The target is a Knr4/Smi1-like domain-containing protein from Bacillota, possibly a single domain of it.

Target sequence: MNKKIGEFIIWANENGWDITPKSGFQLNLDSSILSRYKEIPNEYLDFLSVVEKCMTPNEETWFICENEFNNSSDSAFKWNEYELLSLEAAMDDTIWKSEITAWWDNYLPIVMSVDGGYSFYAIDLTNDKGAIVRGYEPEFEEVDKVANSLEEFLELIMSSSIGFQ

Starting design, an 82-residue minibinder: MGDRRERRERPRRIVRKAVFILKLDIRAFQRAWKDFQEGDGDDREERLRRVIRALLRVIRSLVRLIIVLYEFEEEEREERRQ

Computed backbone of the complex, before any changes:
């Protein structure tokens, strides 16, 4: 758990990622995140408590960290950008809007990417709790499972089974 | 009924999302351009590189929108044939 996160931080540094650990074990997520996502897996909270920034060498893929969730990042993309985009596309279709909101209530985004198109990885908070899924443009809310847990997800990244640049 | 409604609406919904994806890329490009214009430090070449990458994403999204529009046209033709 913390050991795997520590291994990932070392690996990311050795592989040219822009990864910044926090100076201490701390996490102050905005209350809107905590009220919306009541059962966030502890291993992800541990990750957020020790990693401040995590971005691939080409700057096109990044983990969503505390600053992004709290809207205090200078990123051009909000942590929930794809949800907001889907809601914008729905305009005044209230049925479609409620489907979008209900879907994102059950899927917590943890990685965003603009590499080759807009995509994301998220934690499934519903029937397959703790699993990591991947979605991509233009659909977004149609996902595939890629890992059973954050720990496995990090292992797949380090082994290049999931490739980032 | 649900499947039939989703099948009928999915092409239109995809077109709408592709339009807003292009709008997002344009916004990201505008921000990268502003950062380049206002910055004059040691990282000027890196900021320009970010502008170029953001512009390439706009091009990609425009091409994606064109593809999605052709796919939408084909779905509309199929529906008219029954």
């Amino acid at each position: 758990m913390n050991k795997k996160i520590g291994e990932f931080i070392i690996w990311a540094n050795e592989n040219g990622w822009d990864i910044t650990p926090k100076s201490g074990f701390q996490l102050n997520l905005d209350s809107s995140i905590l009220s919306r996502y009541k059962e966030i897996p502890n291993e992800y909270l541990d990750f957020l408590s020790v990693v401040e920034k995590c971005m691939t060498p080409n700057e096109e893929t990044w983990f969503i960290c505390e600053n992004e969730f709290n809207n205090s990042s200078d990123s051009a993309f909000k942590w929930n950008e794809y949800e907001l985009l889907s809601l914008e596309a729905a305009m005044d279709d209230t049925i479609w809007k409620s489907e979008i909101t209900a879907w994102w209530d059950n899927y917590l985004p943890i990685v965003m990417s603009v590499d080759g198109g807009y995509s994301f990885y998220a934690i499934d908070l519903t029937n397959d709790k703790g699993a990591i899924v991947r979605g991509y443009e233009p659909e977004f809310e149609e996902v595939d499972k890629v890992a059973n847990s954050l720990e496995e997800f990090l292992e797949l990244i380090m082994s290049s089974s999931i490739g980032f640049q | 009924m649900g499947d039939r409604r989703e099948r009928r609406e999915r092409p239109r919904r995809i077109v709408r999302k592709a339009v807003f994806i292009l709008k997002l890329d344009i916004r990201a490009f505008q921000r990268a351009w502003k950062d380049f214009q206002e910055g004059d430090g040691d990282d000027r070449e890196e900021r320009l590189r970010r502008v170029i990458r953001a512009l390439l994403r706009v091009i990609r999204s425009l091409v994606r929108l064109i593809i999605v529009l052709y796919e939408f046209e084909e779905e509309e033709r199929e529906e008219r044939r029954q």

The target's site combines nonpolar and aromatic residues (F77, L85, A89, W96, Y118, P138) with acidic ones (E59, E60, E81, E137, E139). The binder's first helix runs across most of it, while the second faces the target loops around E59 and V114. All structures and binding outcomes here are computed, not measured.

## Round 1

Q: In the model, does the binder mutation K17V tighten or loosen the complex?

A: Neither; the modelled complex is about as tight, so the starting design stays. In the first helix, K17 hydrogen-bonds to target S86 and E139 and pairs with E141. Valine gives up these links but still rests against target W96 and P138, suggesting that nonpolar contact can suffice here.

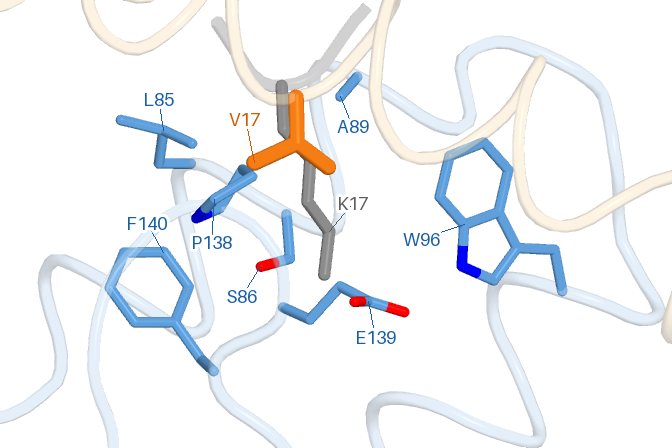
K17V near target S86, W96 and P138, with the old side chain gray, the new one orange and target residues blue. Each close-up shows one of several predicted models, with close polar atoms joined by dashes; the text goes by what most predictions agree on, which may be fewer bonds.

## Round 2

Q: How would you characterise the predicted outcome of R13D?

A: Predicted binding is impaired. The first helix's R13 lies against target W96 and forms a salt bridge with E99. Aspartate does neither, and the binder sits differently, perhaps because this acidic region repels the new charge.

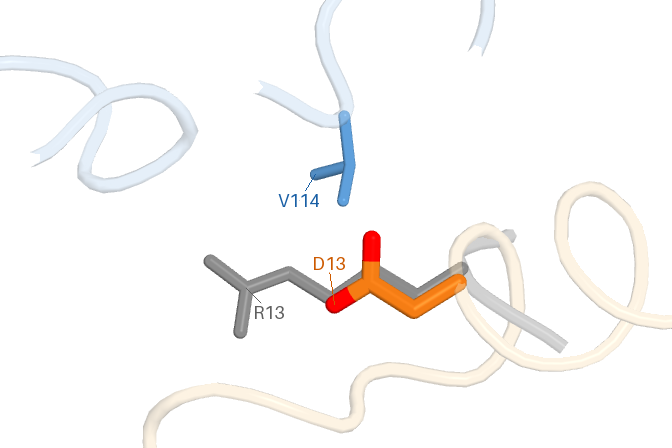
R13D near target V114, with the old binder laid onto the new pose.

## Round 3

Q: Is K17R/R31H/E46R predicted to be better, worse or a tie?

A: Better, making it the best design so far. R17 keeps most of lysine's contacts, and H31, further along the first helix, keeps a hydrogen bond to the target's D74 backbone. In the second helix, R46 replaces an unengaged glutamate and pairs with target E59. That charge reversal plausibly suits the acidic loop, but no single mutation can be credited.

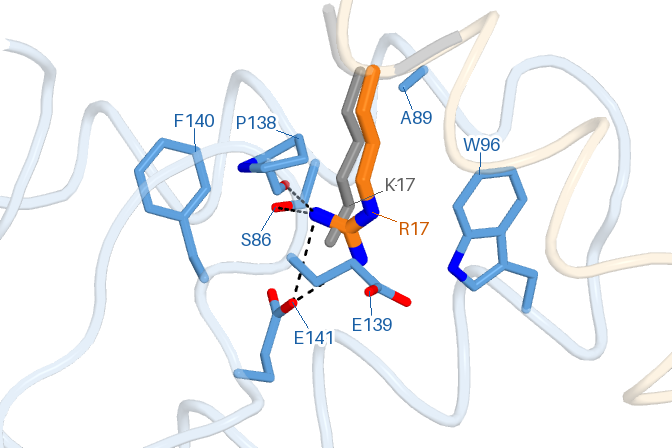
K17R among target S86, W96, P138 and E141.

## Round 4

Q: Does I21L tighten or loosen the modelled complex?

A: It loosens it in the model. Midway along the first helix, I21 meets target Y118, E137 and P138. Leucine keeps these and adds target L85 and F140, so the contacts do not explain the loss.

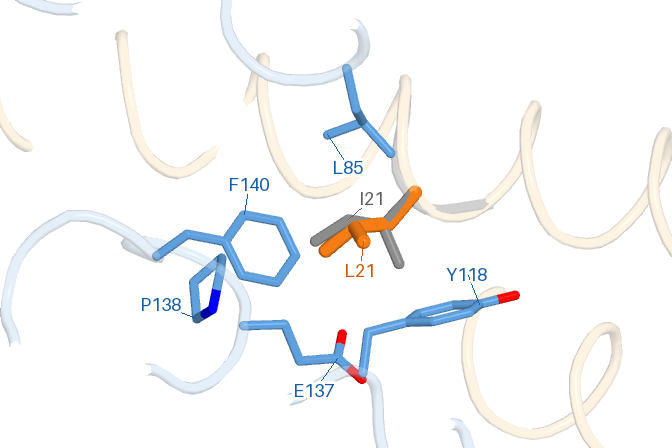
I21L among target L85, Y118, P138 and F140.

## Round 5

Q: What is the predicted binding outcome of R27V?

A: Binding is expected to weaken. From the first helix, R27 pairs with target E81 and hydrogen-bonds to the A76 backbone. Valine makes no lasting contact, presumably for lack of reach and charge.

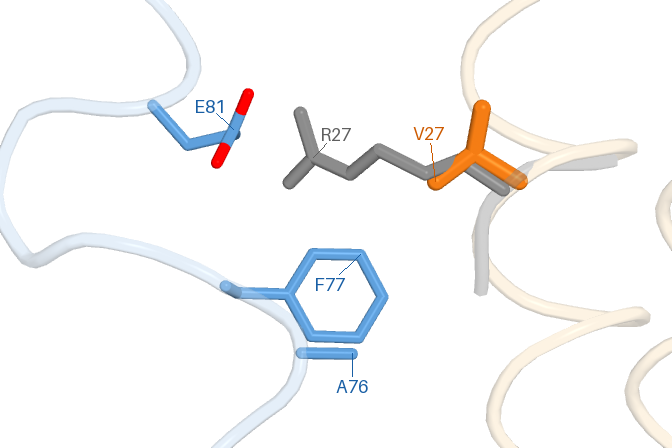
R27V beside target A76, F77 and E81.

## Round 6

Q: Which tag fits the prediction for L24W: better, worse or tie?

A: Worse, by a wide margin. The first helix's L24 nestles among target F77, E81, L85 and Y118. Tryptophan gains target L84 but leaves F77 and Y118, and binder R27 loses its polar links. The ring is probably too bulky for this spot.

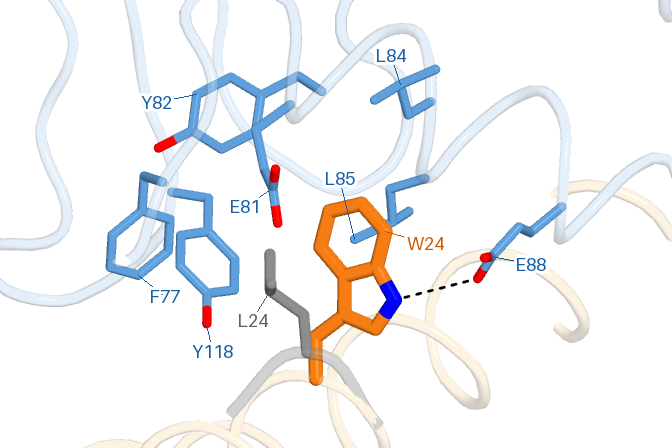
L24W among target F77, E81, L84, L85 and Y118.

## Round 7

Q: In the model, does R13V/R16Q/F20M tighten or loosen the complex?

A: It greatly loosens the modelled complex. These first-helix positions originally cover target W96, A89, E88 and L85. After mutation the binder shifts: V13 and Q16 only graze the target, M20 meets target L85, Y118 and E137, and binder R17 loses hydrogen bonds. The mutations' effects cannot be separated.

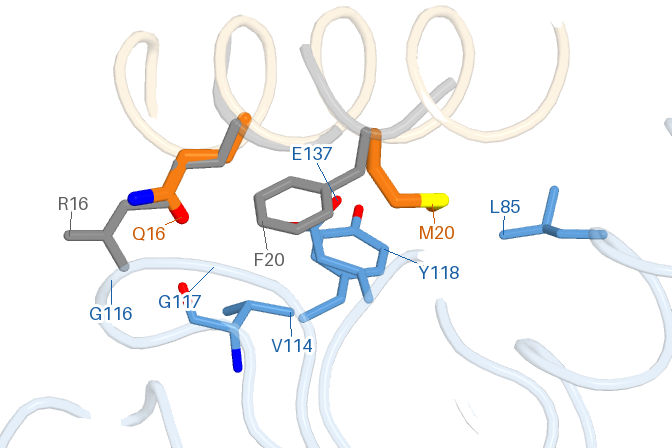
F20M and R16Q near target L85, V114 and Y118, with the old binder laid onto the new pose.

## Round 8

Q: How would you characterise predicted binding with R13S?

A: It is essentially unchanged, so R13 stays. Serine loses the salt bridges to target D93 and E99 but still touches W96. The trouble with aspartate may therefore be its negative charge more than the missing arginine.

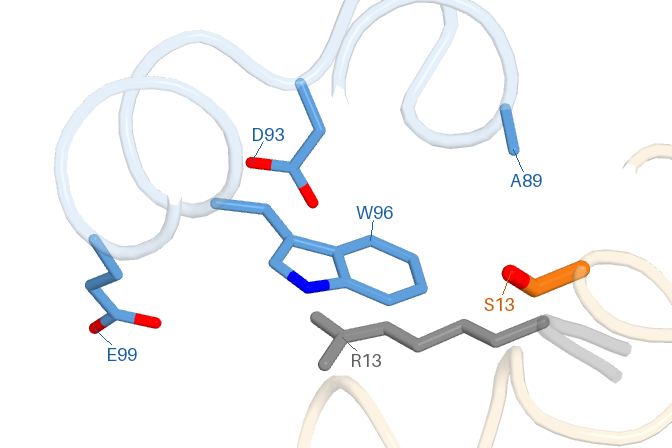
R13S near target D93, W96 and E99.

## Round 9

Q: Is R53V better, worse or a tie in the model?

A: Worse. In the second helix, R53 pairs with target E59 and E60 and hydrogen-bonds to the N58 backbone. Valine merely brushes target E60, suggesting that this loop favors a long, positive side chain here.

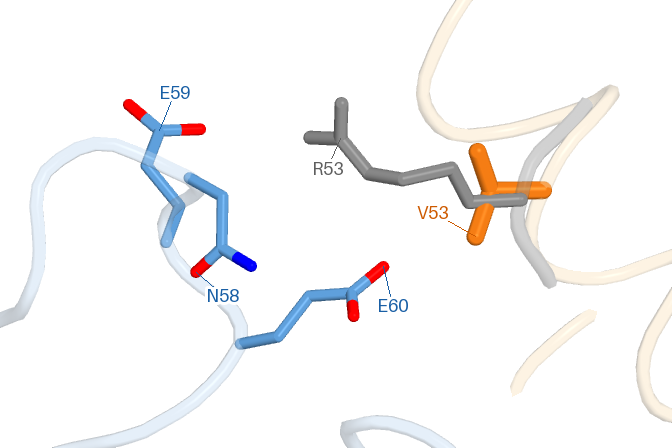
R53V beside target N58, E59 and E60.

## Round 10

Q: Does R27M/H31F/R57K tighten or loosen the computed complex?

A: It is predicted to loosen it sharply. M27 and F31 cannot make their predecessors' polar links and lose hold of the target. In the second helix, K57 trades a salt bridge with target E60 for a hydrogen bond to the V114 backbone. Given round 5, losing R27 probably contributes.

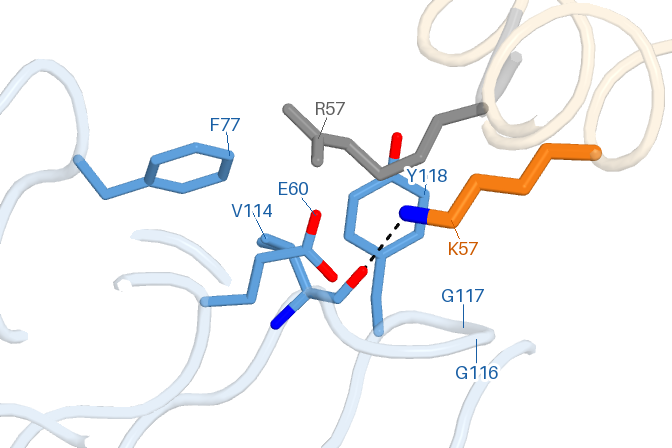
R57K near target E60, V114 and G116.

## Round 11

Q: What binding outcome is expected for R17V?

A: Predicted binding improves, and this becomes the best design so far. Valine sheds arginine's polar links and sits against target L85 and P138, while binder I14, R16 and R60 gain contacts. Valine only tied with lysine in round 1, so its benefit may depend on H31, R46 or both.

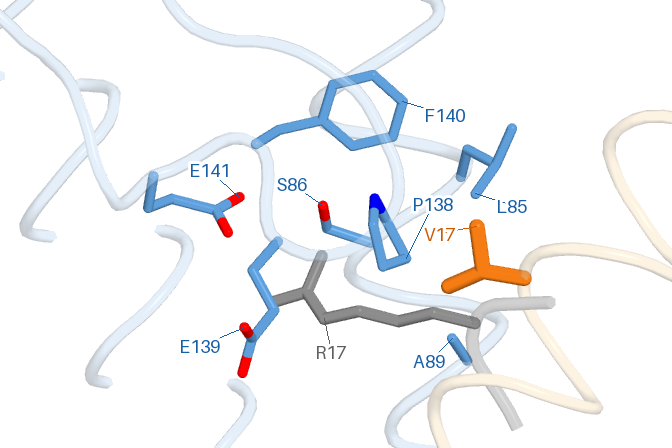
R17V among target L85, S86, P138 and E141.

## Round 12

Q: Better, worse or tie: what is the prediction for R50M?

A: Tie, so R50 stays. This second-helix arginine pairs with target E59, which methionine scarcely reaches. Binder R53 also loses its bridge to that glutamate, suggesting that these charge pairs are dispensable.

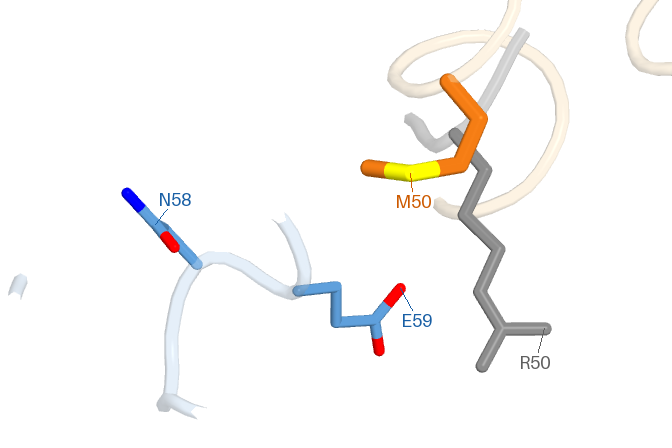
R50M beside target N58 and E59.

## Round 13

Q: In the model, does R50L tighten or loosen the complex?

A: Neither; modelled binding is about the same, and leucine is not kept. It leans on target E59 without arginine's salt bridge. Binder R60 gains a bridge to target E137, which may compensate.

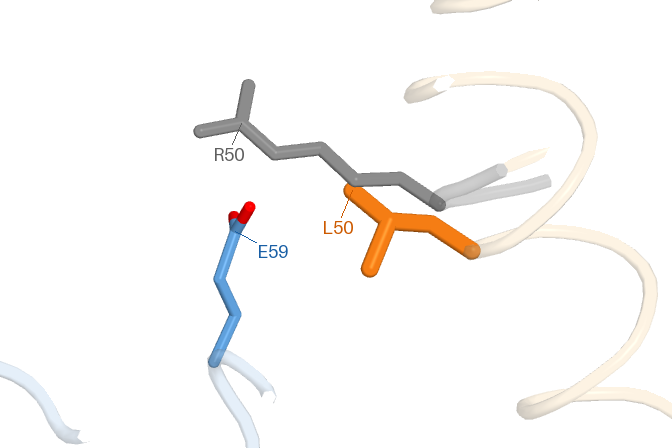
R50L beside target E59.

## Round 14

Q: How would you characterise the computed outcome of F20Q/W33L/R64K?

A: Computed binding hardly changes, and none of the mutations is carried forward. Q20 keeps phenylalanine's contacts with target L85, E88 and A89, while first-helix position 33 stays off the interface. In the second helix, K64 bonds to the target's G116 backbone and pairs with E137, which arginine only skims, for no net gain.

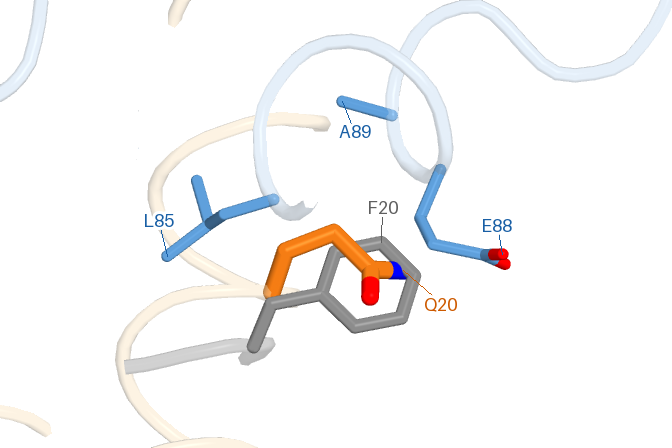
F20Q against target L85, E88 and A89.

## Round 15

Q: Should the prediction for R16L be tagged better, worse or tie?

A: Tie, so R16 remains. Leucine loses the hydrogen bond to the target's A89 backbone but still lies against A89 and M91. A hydrocarbon stretch seems sufficient here.

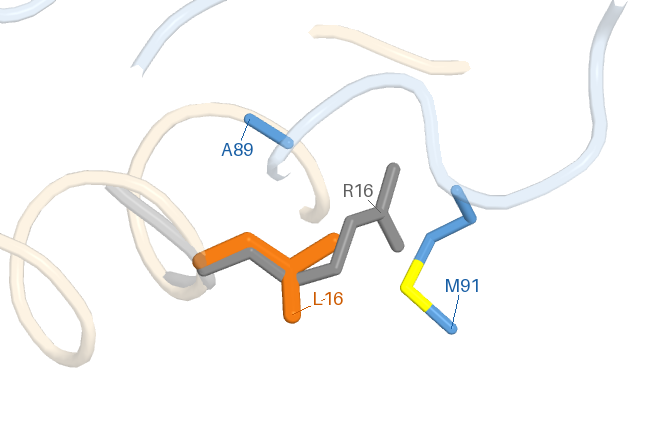
R16L against target A89 and M91.

## Round 16

Q: Does F20Y tighten or loosen the modelled complex?

A: Neither, in the model, so F20 stays. Tyrosine covers the same target residues, L85, E88 and A89, and its hydroxyl finds no evident partner.

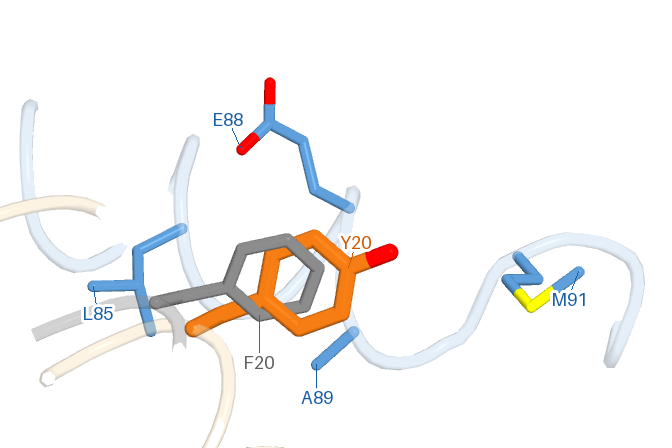
F20Y near target L85, E88, A89 and M91.

## Round 17

Q: What is the predicted binding outcome of R46K?

A: Predicted binding is much the same, and R46 is retained. In the best design so far, this arginine only just reaches target E59. Lysine does likewise and preserves the charge.

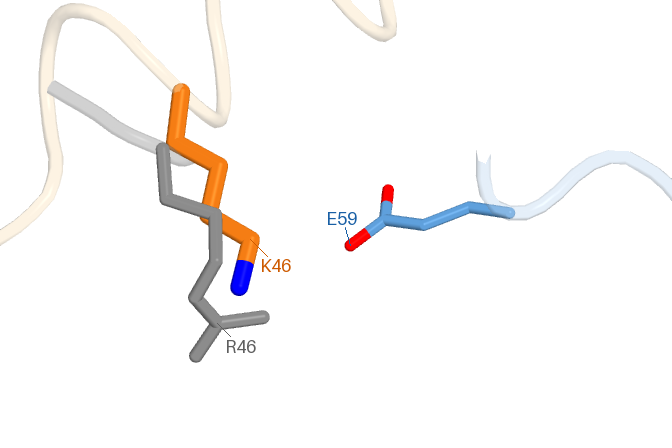
R46K near target E59.

## Round 18

Q: Is F20I predicted to be better, worse or a tie?

A: A tie, so it is not adopted. Like phenylalanine, isoleucine meets target L85, E88 and A89, suggesting that this helix surface does not require an aromatic ring.

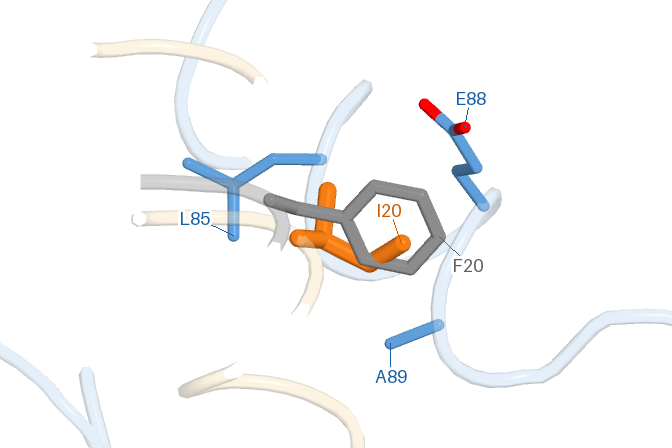
F20I against target L85, E88 and A89.

## What the target wants

The best design overall carries K17V/R31H/E46R and is predicted to bind far better than the start, with a confidently modelled interface.

Final sequence: MGDRRERRERPRRIVRVAVFILKLDIRAFQHAWKDFQEGDGDDRERRLRRVIRALLRVIRSLVRLIIVLYEFEEEEREERRQ

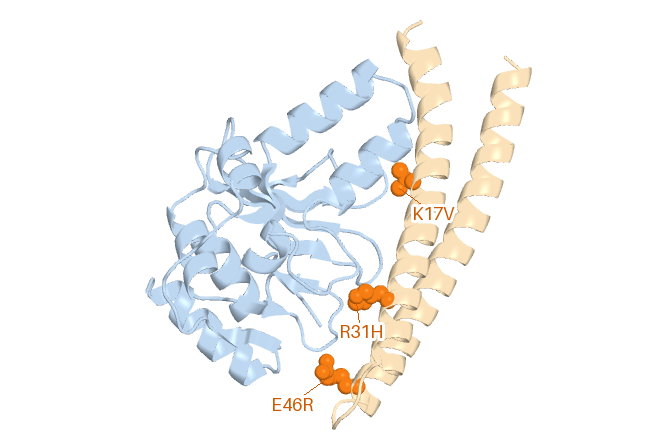
The final complex, with the target pale blue, the binder pale orange and side chains that differ from the start as orange spheres.

The predictions favor a well-fitted aliphatic core on the binder's first helix: V17 against target L85 and P138, I21 against target Y118, and L24 between target L85 and Y118. Around it they favor long, positive side chains, notably R27 facing target E81 and R53 facing the target's E59 loop. Binder D25, H31 and R57 add polar links to target Y118, D74 and E60 respectively, though none is tested alone.

Other binder positions are more forgiving in the model: 13 accepts serine, 16 leucine, 20 tyrosine or isoleucine, 46 lysine, and 50 methionine or leucine. The predictions argue against aspartate at 13, leucine at 21, a bulky ring at 24, and short nonpolar replacements for the arginines at 27 and 53.